# Antibody substitutions at a helical site on a Nif11 domain-containing protein

A surface that interleaves hydrocarbon with charge poses a chemical problem: a binder must cover the nonpolar patches without stripping water from charged groups it cannot pair. The largely helical site considered here, on a Nif11 domain-containing protein from Halalkalibacter, is such a surface, and the binder is an antibody Fv. All structures and outcomes come from computational prediction, not from experiment.

Target sequence: MNSMEQLVDFLEVVRHDIRLKQNVQALLEQGKEVFVEGLVTLANNEYGYSLDKGEVMRIIEGEIEVAFNNWHQQYINCK

Starting Fv: VH: EVQLVESGGGLVQPGGSLRLSCAASGFTFSNHTMSWVRQAPGKGPEWVANISHNSKYIHYVDSVKGRFTISRDNAKNSLYLQMNSLRAEDTAVYYCARQHFIIGIFLYWGQGTLVTVSS VL: DIQMTQSPSSLSASVGDRVTVTCRASEFINNFLNWYQQKPGKAPKVLIYAASNLLSGVPSRFSGSGSGTDFTLTISSLQPEDFATYYCQQDVGYSYTFGQGTKLEIK

The predicted pose of the binder on its target:
């Protein structure tokens, strides 16, 4: 099962657990790199998945950037 | 540019059926959760159903369970809603929406297609 | 299901006014509350997610606050283009319930 399939499975678990959803959202607020690292660590270590960080990063970077727009804009402006 | 174009709406009698389609372009359709959201005249939106990128997870609002079926064809970049046993209260504009699969907002919406259920 | 109740149902205000719209959830939803703007003949568009986070491109006069069950949307200085209906929407679990809307009319 590839990382996209495993990620969707894990996010279904997250939908059913409000405390887990809160933890995932808190990671999201810390930026894309911290979010991917935290999400992969949580899913693999606590829930027994085998997510690959590189694949998860590519999935997040593809068509899912709304939640990161303000953070990404700040990063660009600091250059 | 993200585009979602709904079709298949129309006038139908109670108990009848309609199949709505949504053609997607401007993004990788097969990577996204998709939803149908409807809005009755003069009322707020009501989420109807969503479907994961691979069709493994499908959810419905209670009022349509057993009557409506959401599906997708990733090869055709298309989303569908089969509506059976239609009722007057199903009258609404039906929107195809791309739903952010992490935070759950309905970020991109089509123009909508009108479904009228009337004798 | 979680019920979302908005108030007021409608209001009239002048350009430059500060406007506040409230949304109350029937049960605890943390900060899983989003705000949408809808203009006549158009689909809704999201302004704010997770109670207070402004989407890119949304004017800074819009802000959101609240947690738990009580939430507010504020427009700090009303502009003519802000004439619209505003909806709150919760996203806890599989339930994505919208409020009934607040119609904002510009005098």
């Amino acid at each position: 099962m590839n990382s996209m399939e495993q990620l969707v499975d894990f996010l279904e678990v997250v939908r059913h657990d409000i405390r887990l959803k809160q933890n995932v959202q808190a990671l999201l607020e810390q930026g894309k790199e911290v979010f991917v690292e935290g999400l992969v660590t949580l899913a693999n270590n606590e829930y027994g998945y085998s997510l690959d960080k590189g694949e998860v990063m590519r999935i997040i970077e593809g068509e899912i950037e709304v939640a990161f727009n303000n953070w990404h804009q700040q990063y660009i402006n600091c250059k | 540019e993200v585009q979602l174009v709904e079709s298949g709406g129309g006038l139908v009698q109670p108990g009848g059926s309609l199949r709505l389609s949504c053609a997607a372009s401007g993004f990788t359709f097969s990577n996204h959760t998709m939803s149908w959201v409807r809005q009755a005249p003069g009322k707020g939106p009501e989420w109807v159903a969503n479907i994961s990128h691979n069709s493994k997870y499908i959810h419905y609002v209670d009022s349509v369970k057993g009557r409506f079926t959401i599906s997708r064809d990733n090869a055709k970049n298309s989303l569908y809603l089969q509506m059976n046993s239609l009722r007057a209260e199903d009258t609404a504009v039906y929107y195809c929406a791309r739903q952010h699969f992490i935070i759950g907002i309905f970020l991109y919406w089509g123009q909508g297609t009108l479904v009228t259920v009337s004798s | 299901d979680i019920q979302m109740t908005q108030s007021p149902s409608s209001l009239s205000a002048s350009v430059g006014d500060r406007v506040t719209v409230t949304c109350r959830a029937s049960e605890f939803i943390n900060n899983f509350l989003n705000w949408y703007q809808q203009k006549p003949g158009k689909a809704p568009k999201v302004l704010i997610y997770a109670a207070s986070n402004l989407l890119s491109g949304v004017p800074s006069r819009f802000s959101g606050s609240g947690s738990g069950t009580d939430f507010t949307l504020t427009i700090s200085s009303l502009q003519p283009e802000d004439f619209a209906t505003y909806y709150c929407q919760q996203d806890v679990g599989y339930s994505y319930t919208f409020g009934q809307g607040t119609k904002l009319e510009i005098k």

Binder residues carry H: or L: for the heavy or light chain, and target residues have no prefix. Numbering is sequential along each chain. Each candidate is built on and compared with the template, the best design so far.

## H:Leu107→Phe / L:Phe32→Asp / L:Tyr94→Trp

H:Leu107 in CDR-H3 has no persistent partner. L:Phe32 in CDR-L1 covers Ile18, Lys21, Gln22 and Gln25, while L:Tyr94 in CDR-L3 lies along Arg15 and hydrogen-bonds to Glu12 and His16. The candidate is predicted to destabilize the complex severely, and no reliable binding geometry emerges. Exchanging a well-packed ring for a carboxylate is a plausible cause, although the substitutions cannot be separated.

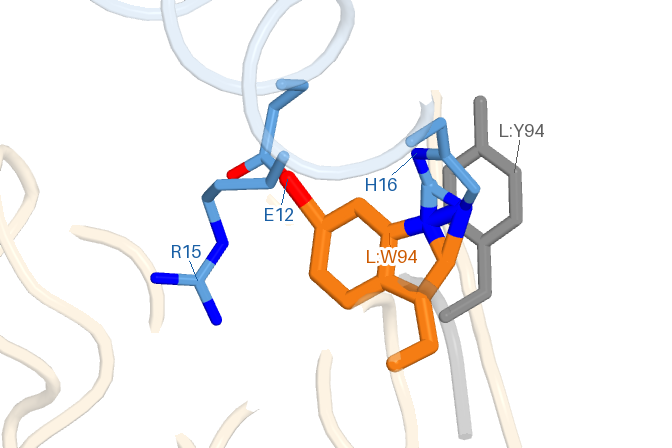
L:Tyr94→Trp beside Glu12, Arg15 and His16, with the old side chain gray, the new one orange and target residues blue. These views use one predicted model apiece and draw its polar contacts as dashes; the description keeps to bonds found in a majority of the models.

## H:His32→Tyr / H:Phe101→Leu

H:His32 in CDR-H1 rests against Glu63, and H:Phe101 in CDR-H3 against Leu7, Leu11 and Ile64. The score is essentially unchanged, so the template stays. H:Tyr32 and the H:Leu101 backbone both hydrogen-bond to Glu63, perhaps offsetting the lost hydrophobic contacts.

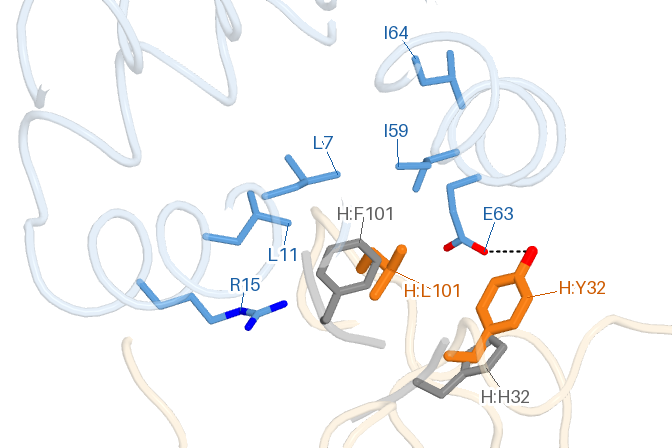
H:Phe101→Leu / H:His32→Tyr with Leu7, Leu11, Glu63 and Ile64.

## H:Tyr57→Gly / H:Arg98→Tyr / L:Leu55→Ile

H:Tyr57 in CDR-H2 spans Val8, Asp9 and Glu12, hydrogen-bonding to Asp9. H:Arg98, at the base of CDR-H3, makes no regular contact, and L:Leu55 in CDR-L2 meets Val66. By the score this candidate is far inferior, and it cannot be placed with confidence. Glycine removes a broad contact surface, though replacing the arginine might also unsettle CDR-H3.

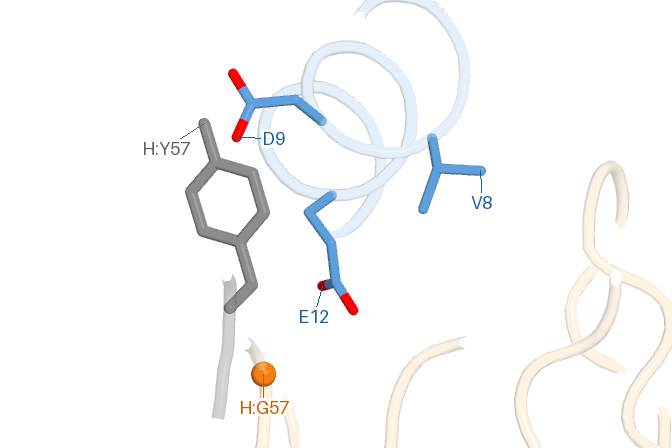
H:Tyr57→Gly with Val8, Asp9 and Glu12.

## L:Asp91→Thr / L:Tyr94→Pro / L:Tyr96→Phe

All three positions lie in CDR-L3. L:Asp91 holds Lys21 through a salt bridge and a backbone hydrogen bond, L:Tyr94 hydrogen-bonds to Glu12 and His16, and L:Tyr96 to Arg15. Strong destabilization is predicted, again without a trustworthy geometry. Several polar groups disappear together, and proline may distort the loop.

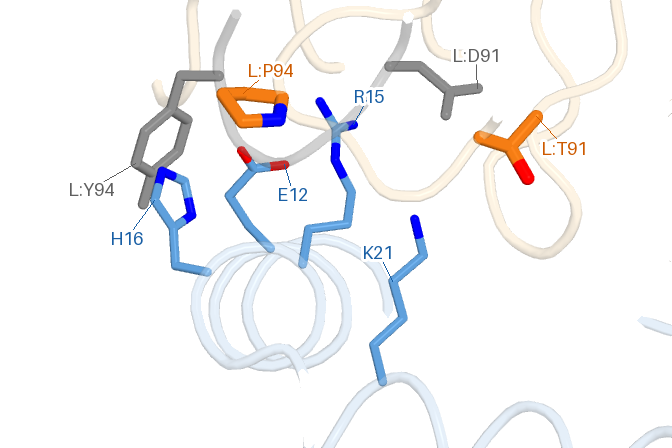
L:Tyr94→Pro / L:Asp91→Thr with Glu12, Arg15, His16 and Lys21.

## H:Tyr57→Met / H:His100→Trp

H:Tyr57 covers Val8, Asp9 and Glu12, and H:His100 in CDR-H3 contacts Ile64. The pair is inferior by the score. In a shifted orientation, H:Met57 meets Glu12 and His16, and H:Trp100 hydrogen-bonds to Glu63. Contacts with Met4 and Glu5 are lost, and the new ones apparently do not compensate.

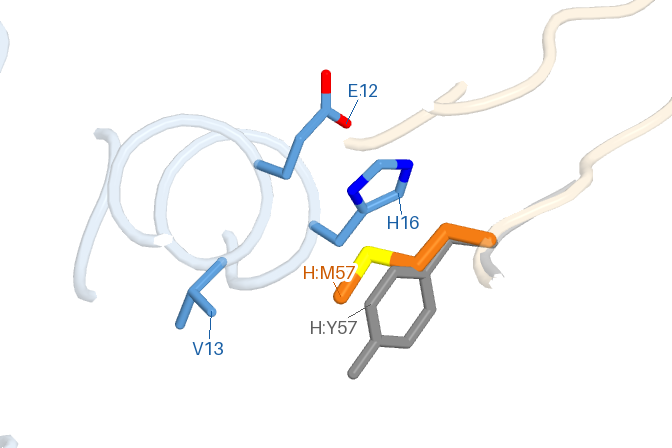
H:Tyr57→Met with Glu12, Val13 and His16, the old binder superimposed on the new pose.

## H:Lys56→Arg / H:Leu107→Tyr / L:Ser56→His

H:Lys56 in CDR-H2 forms a salt bridge with Asp9, H:Leu107 lacks a partner, and L:Ser56 in CDR-L2 grazes Asn70. Together the substitutions are predicted to destabilize the complex. Yet H:Arg56 pairs with both Glu5 and Asp9, H:Tyr107 reaches Val66, and L:His56 still brushes Asn70. These contacts do not explain the decline.

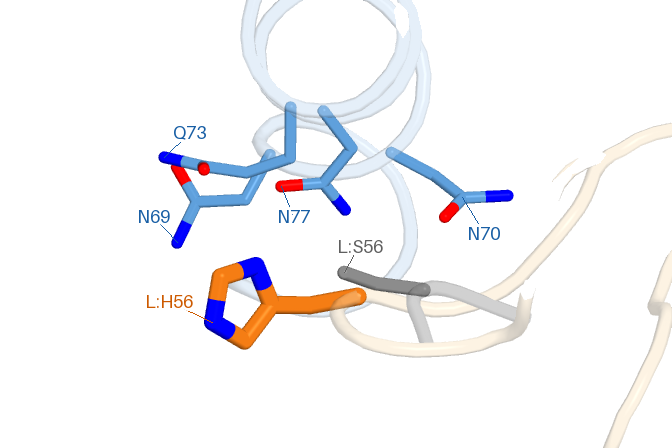
L:Ser56→His with Asn69, Asn70, Gln73 and Asn77.

## H:Lys56→His / L:Phe32→Gln / L:Ser56→Thr

H:Lys56 pairs with Asp9, L:Phe32 lies across Ile18, Lys21, Gln22 and Gln25, and L:Ser56 skims Asn70. The score places this candidate below the template. The binder reorients and L:Thr56 finds Phe68, but H:His56 disengages and L:Gln32 keeps only faint contact with Lys21 and Gln25. Losing the ring or the salt bridge could be responsible.

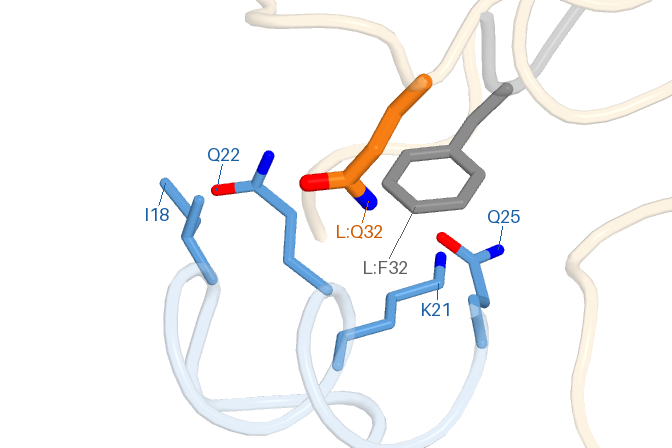
L:Phe32→Gln with Ile18, Lys21, Gln22 and Gln25.

## H:Tyr57→Phe / H:Phe101→Leu / L:Tyr94→Arg

H:Tyr57 hydrogen-bonds to Asp9, H:Phe101 contacts Leu7, Leu11 and Ile64, and L:Tyr94 engages Glu12, Arg15 and His16. Predicted stability is about level, and the template is retained. H:Phe57 preserves the tyrosine's packing, H:Leu101 meets Leu7, Leu11 and Glu63, and L:Arg94 lies against His16 with a backbone hydrogen bond to Arg15. Neither tyrosine hydroxyl appears essential in this combination.

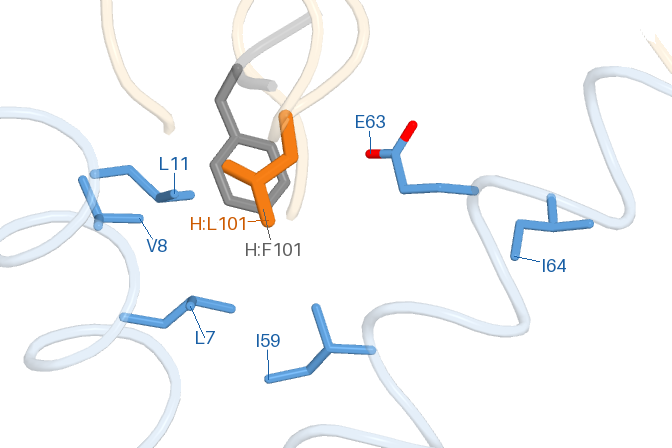
H:Phe101→Leu with Leu7, Val8, Leu11, Ile59, Glu63 and Ile64.

## H:Phe101→Leu / H:Gly104→Asp / L:Asn30→Phe

H:Phe101 sits against Leu7, Leu11 and Ile64, while H:Gly104, also in CDR-H3, has no lasting contact. L:Asn30 in CDR-L1 hydrogen-bonds to Gln22. This candidate is predicted to stabilize the complex and becomes the template. H:Asp104 forms a salt bridge with Arg15, L:Phe30 covers Ile18 and Gln22, and H:Leu101 meets Leu11 while its backbone hydrogen-bonds to Arg15 and Glu63. Earlier leucine-containing candidates were neutral, so the new charge pair and ring are plausible contributors, but neither is isolated.

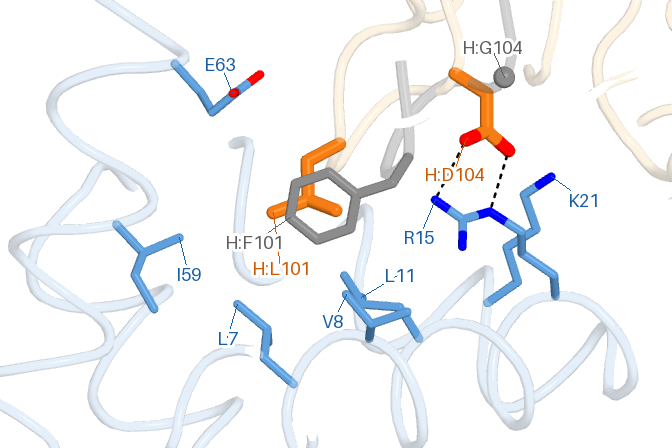
H:Phe101→Leu / H:Gly104→Asp with Leu11, Arg15, Lys21 and Glu63.

## H:Asn54→Asp / H:His59→Arg / L:Ala50→Val

In CDR-H2, H:Asn54 hydrogen-bonds to Glu5 and H:His59 to Glu12. L:Ala50 in CDR-L2 abuts Gln25. The result is markedly inferior by the score. H:Asp54 loses its partner, H:Arg59 lies against His16, and L:Val50 only grazes Gln25 and Glu29. Contacts with Met4 and Val8 also vanish, possibly because the added carboxylate is repelled by this acidic helix.

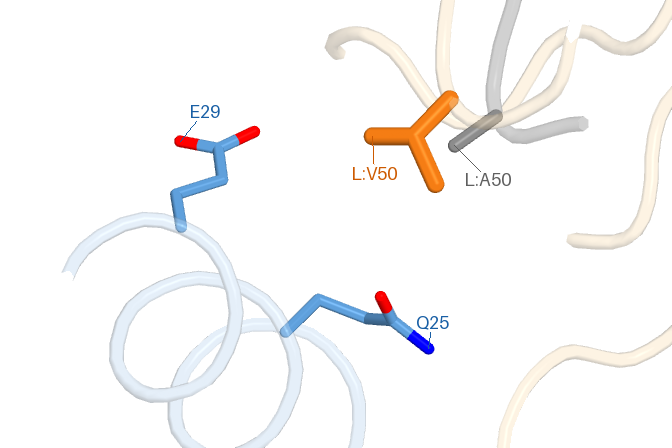
L:Ala50→Val with Gln25 and Glu29.

## H:Asn54→Lys / H:His100→Lys / L:Phe30→Leu

H:Asn54 hydrogen-bonds to Glu5, H:His100 to the Glu63 backbone, and L:Phe30 covers Ile18 and Gln22. A large loss of stability is predicted. H:Lys54 gains a salt bridge with Glu5 and L:Leu30 keeps both neighbors, but H:Lys100 touches Glu63 without the hydrogen bond. H:Asp104 also stops packing against Arg15, and L:Tyr94 loses its bond to Glu12. These scattered losses may outweigh the new charge pair.

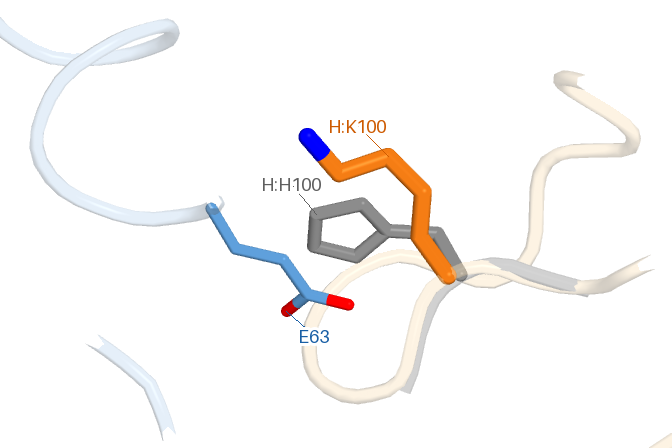
H:His100→Lys with Glu63, the old binder superimposed on the new pose.

## H:Ile103→Tyr / L:Phe32→Gln / L:Tyr49→Ser

H:Ile103 in CDR-H3 and the framework residue L:Tyr49 both lightly touch Gln25 and Leu28, while L:Phe32 covers its patch around Ile18. The candidate proves inferior by the score. H:Tyr103 settles against Leu28, but L:Ser49 disengages and L:Gln32 only skims the patch. Every replacement of L:Phe32 has accompanied a decline, suggesting that its flat, nonpolar face matters.

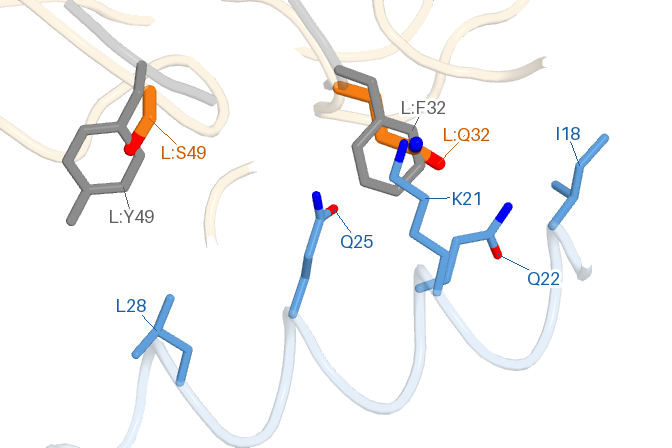
L:Phe32→Gln / L:Tyr49→Ser with Ile18, Lys21, Gln22, Gln25 and Leu28.

## H:His32→Tyr / L:Val92→Ala

H:His32 now hydrogen-bonds to Glu63. L:Val92 in CDR-L3 contacts Ile18 and makes a backbone hydrogen bond to Lys21. The pair is superior by the score and is carried forward. H:Tyr32 keeps the hydrogen bond and adds packing against Glu63, whereas L:Ala92 scarcely reaches Ile18. The binder shifts, gaining heavy-chain contacts with Val8 and Glu12 as CDR-H2 releases Met4 and Glu5. The smaller alanine may permit this reseating, although its effect is not tested alone.

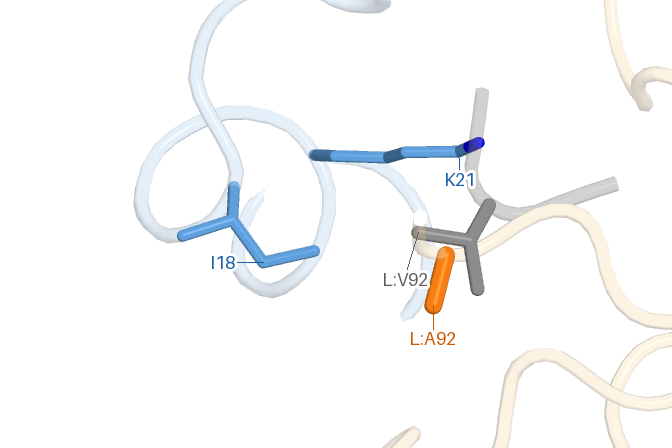
L:Val92→Ala with Ile18 and Lys21.

## H:Thr33→Ala / H:Leu107→Glu / L:Asp91→Asn

In this template, H:Thr33 in CDR-H1 hydrogen-bonds to Glu12, H:Leu107 contacts Ala67, and L:Asp91 forms a salt bridge with Lys21. The combination is predicted to stabilize the complex and becomes the template. H:Ala33 only brushes Glu12 and Arg15, H:Glu107 approaches the like-charged Glu63, and L:Asn91 keeps just the backbone hydrogen bond to Lys21. The binder moves again, bringing H:His53 against Asp9, while H:Asp104 loses a salt bridge with Lys21. The local chemistry does not account for the gain.

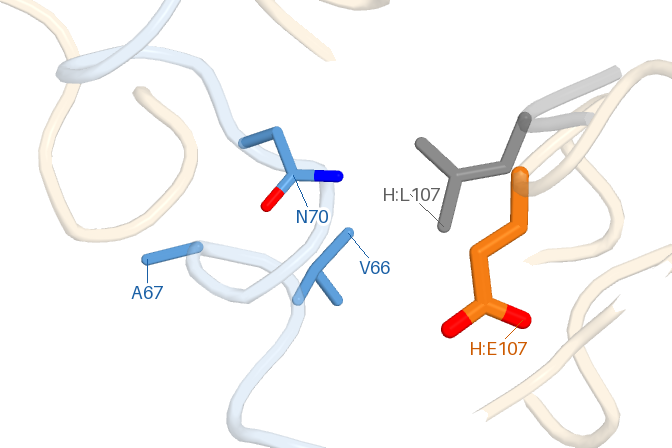
H:Leu107→Glu with Val66, Ala67 and Asn70.

## L:Tyr49→Lys / L:Tyr96→Thr

L:Tyr49 makes slight contact with Gln25 and Leu28, as L:Tyr96 does with Arg15. Replacing both is predicted to destabilize the complex. L:Lys49 hydrogen-bonds to the Ala67 backbone, but L:Thr96 has no partner, and L:Tyr94 loses its bond to the His16 backbone. The two rings may support neighboring residues more than their own contacts suggest.

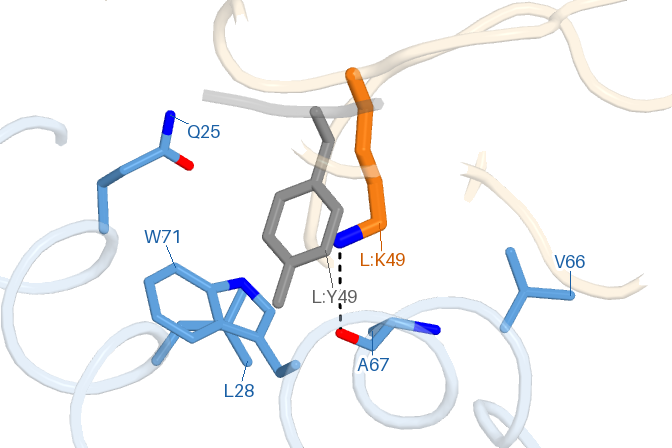
L:Tyr49→Lys with Gln25, Leu28, Val66, Ala67 and Trp71.

## The resulting design

The best design carries H:His32→Tyr / H:Thr33→Ala / H:Phe101→Leu / H:Gly104→Asp / H:Leu107→Glu / L:Asn30→Phe / L:Asp91→Asn / L:Val92→Ala. It is far superior to the starting Fv by the score, and its interface is predicted with confidence.

Final Fv: VH: EVQLVESGGGLVQPGGSLRLSCAASGFTFSNYAMSWVRQAPGKGPEWVANISHNSKYIHYVDSVKGRFTISRDNAKNSLYLQMNSLRAEDTAVYYCARQHLIIDIFEYWGQGTLVTVSS VL: DIQMTQSPSSLSASVGDRVTVTCRASEFIFNFLNWYQQKPGKAPKVLIYAASNLLSGVPSRFSGSGSGTDFTLTISSLQPEDFATYYCQQNAGYSYTFGQGTKLEIK

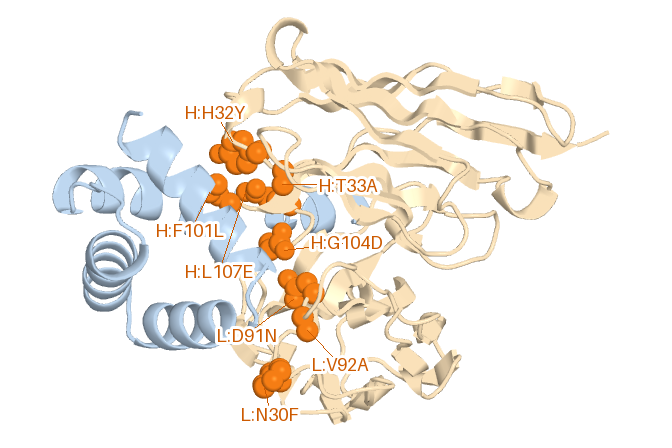
The final complex, with the target pale blue, the binder pale orange and side chains differing from the start as orange spheres.

## What the predictions favor

The modelled interface rests on aliphatic side chains in CDR-H3: H:Leu101 against Val8 and Leu11, and H:Ile102 against Leu28, Phe35, Ile60 and Ile64. The predictions favor aromatic cover for Ile18 and Gln22 from L:Phe30 and L:Phe32, and rings at H:Tyr57 and L:Tyr94 beside His16, although arginine was tolerated at the latter position in one combination. Polar groups complete the fit, with H:Tyr32 at Glu63, H:Asp104 beside Arg15, L:Asn53 at Glu29 and the L:Asn91 backbone at Lys21. Light-chain framework residues add contact with Trp71 and Tyr75.

The predictions disfavor polar replacements for L:Phe32, either charge at H:Asn54, and removing the rings of H:His100, H:Tyr57, L:Tyr49 or L:Tyr96, though each was tested only alongside other substitutions. Salt bridges alone are a poor guide here: candidates that added one to Glu5 declined, while the best design dispenses with those to Lys21.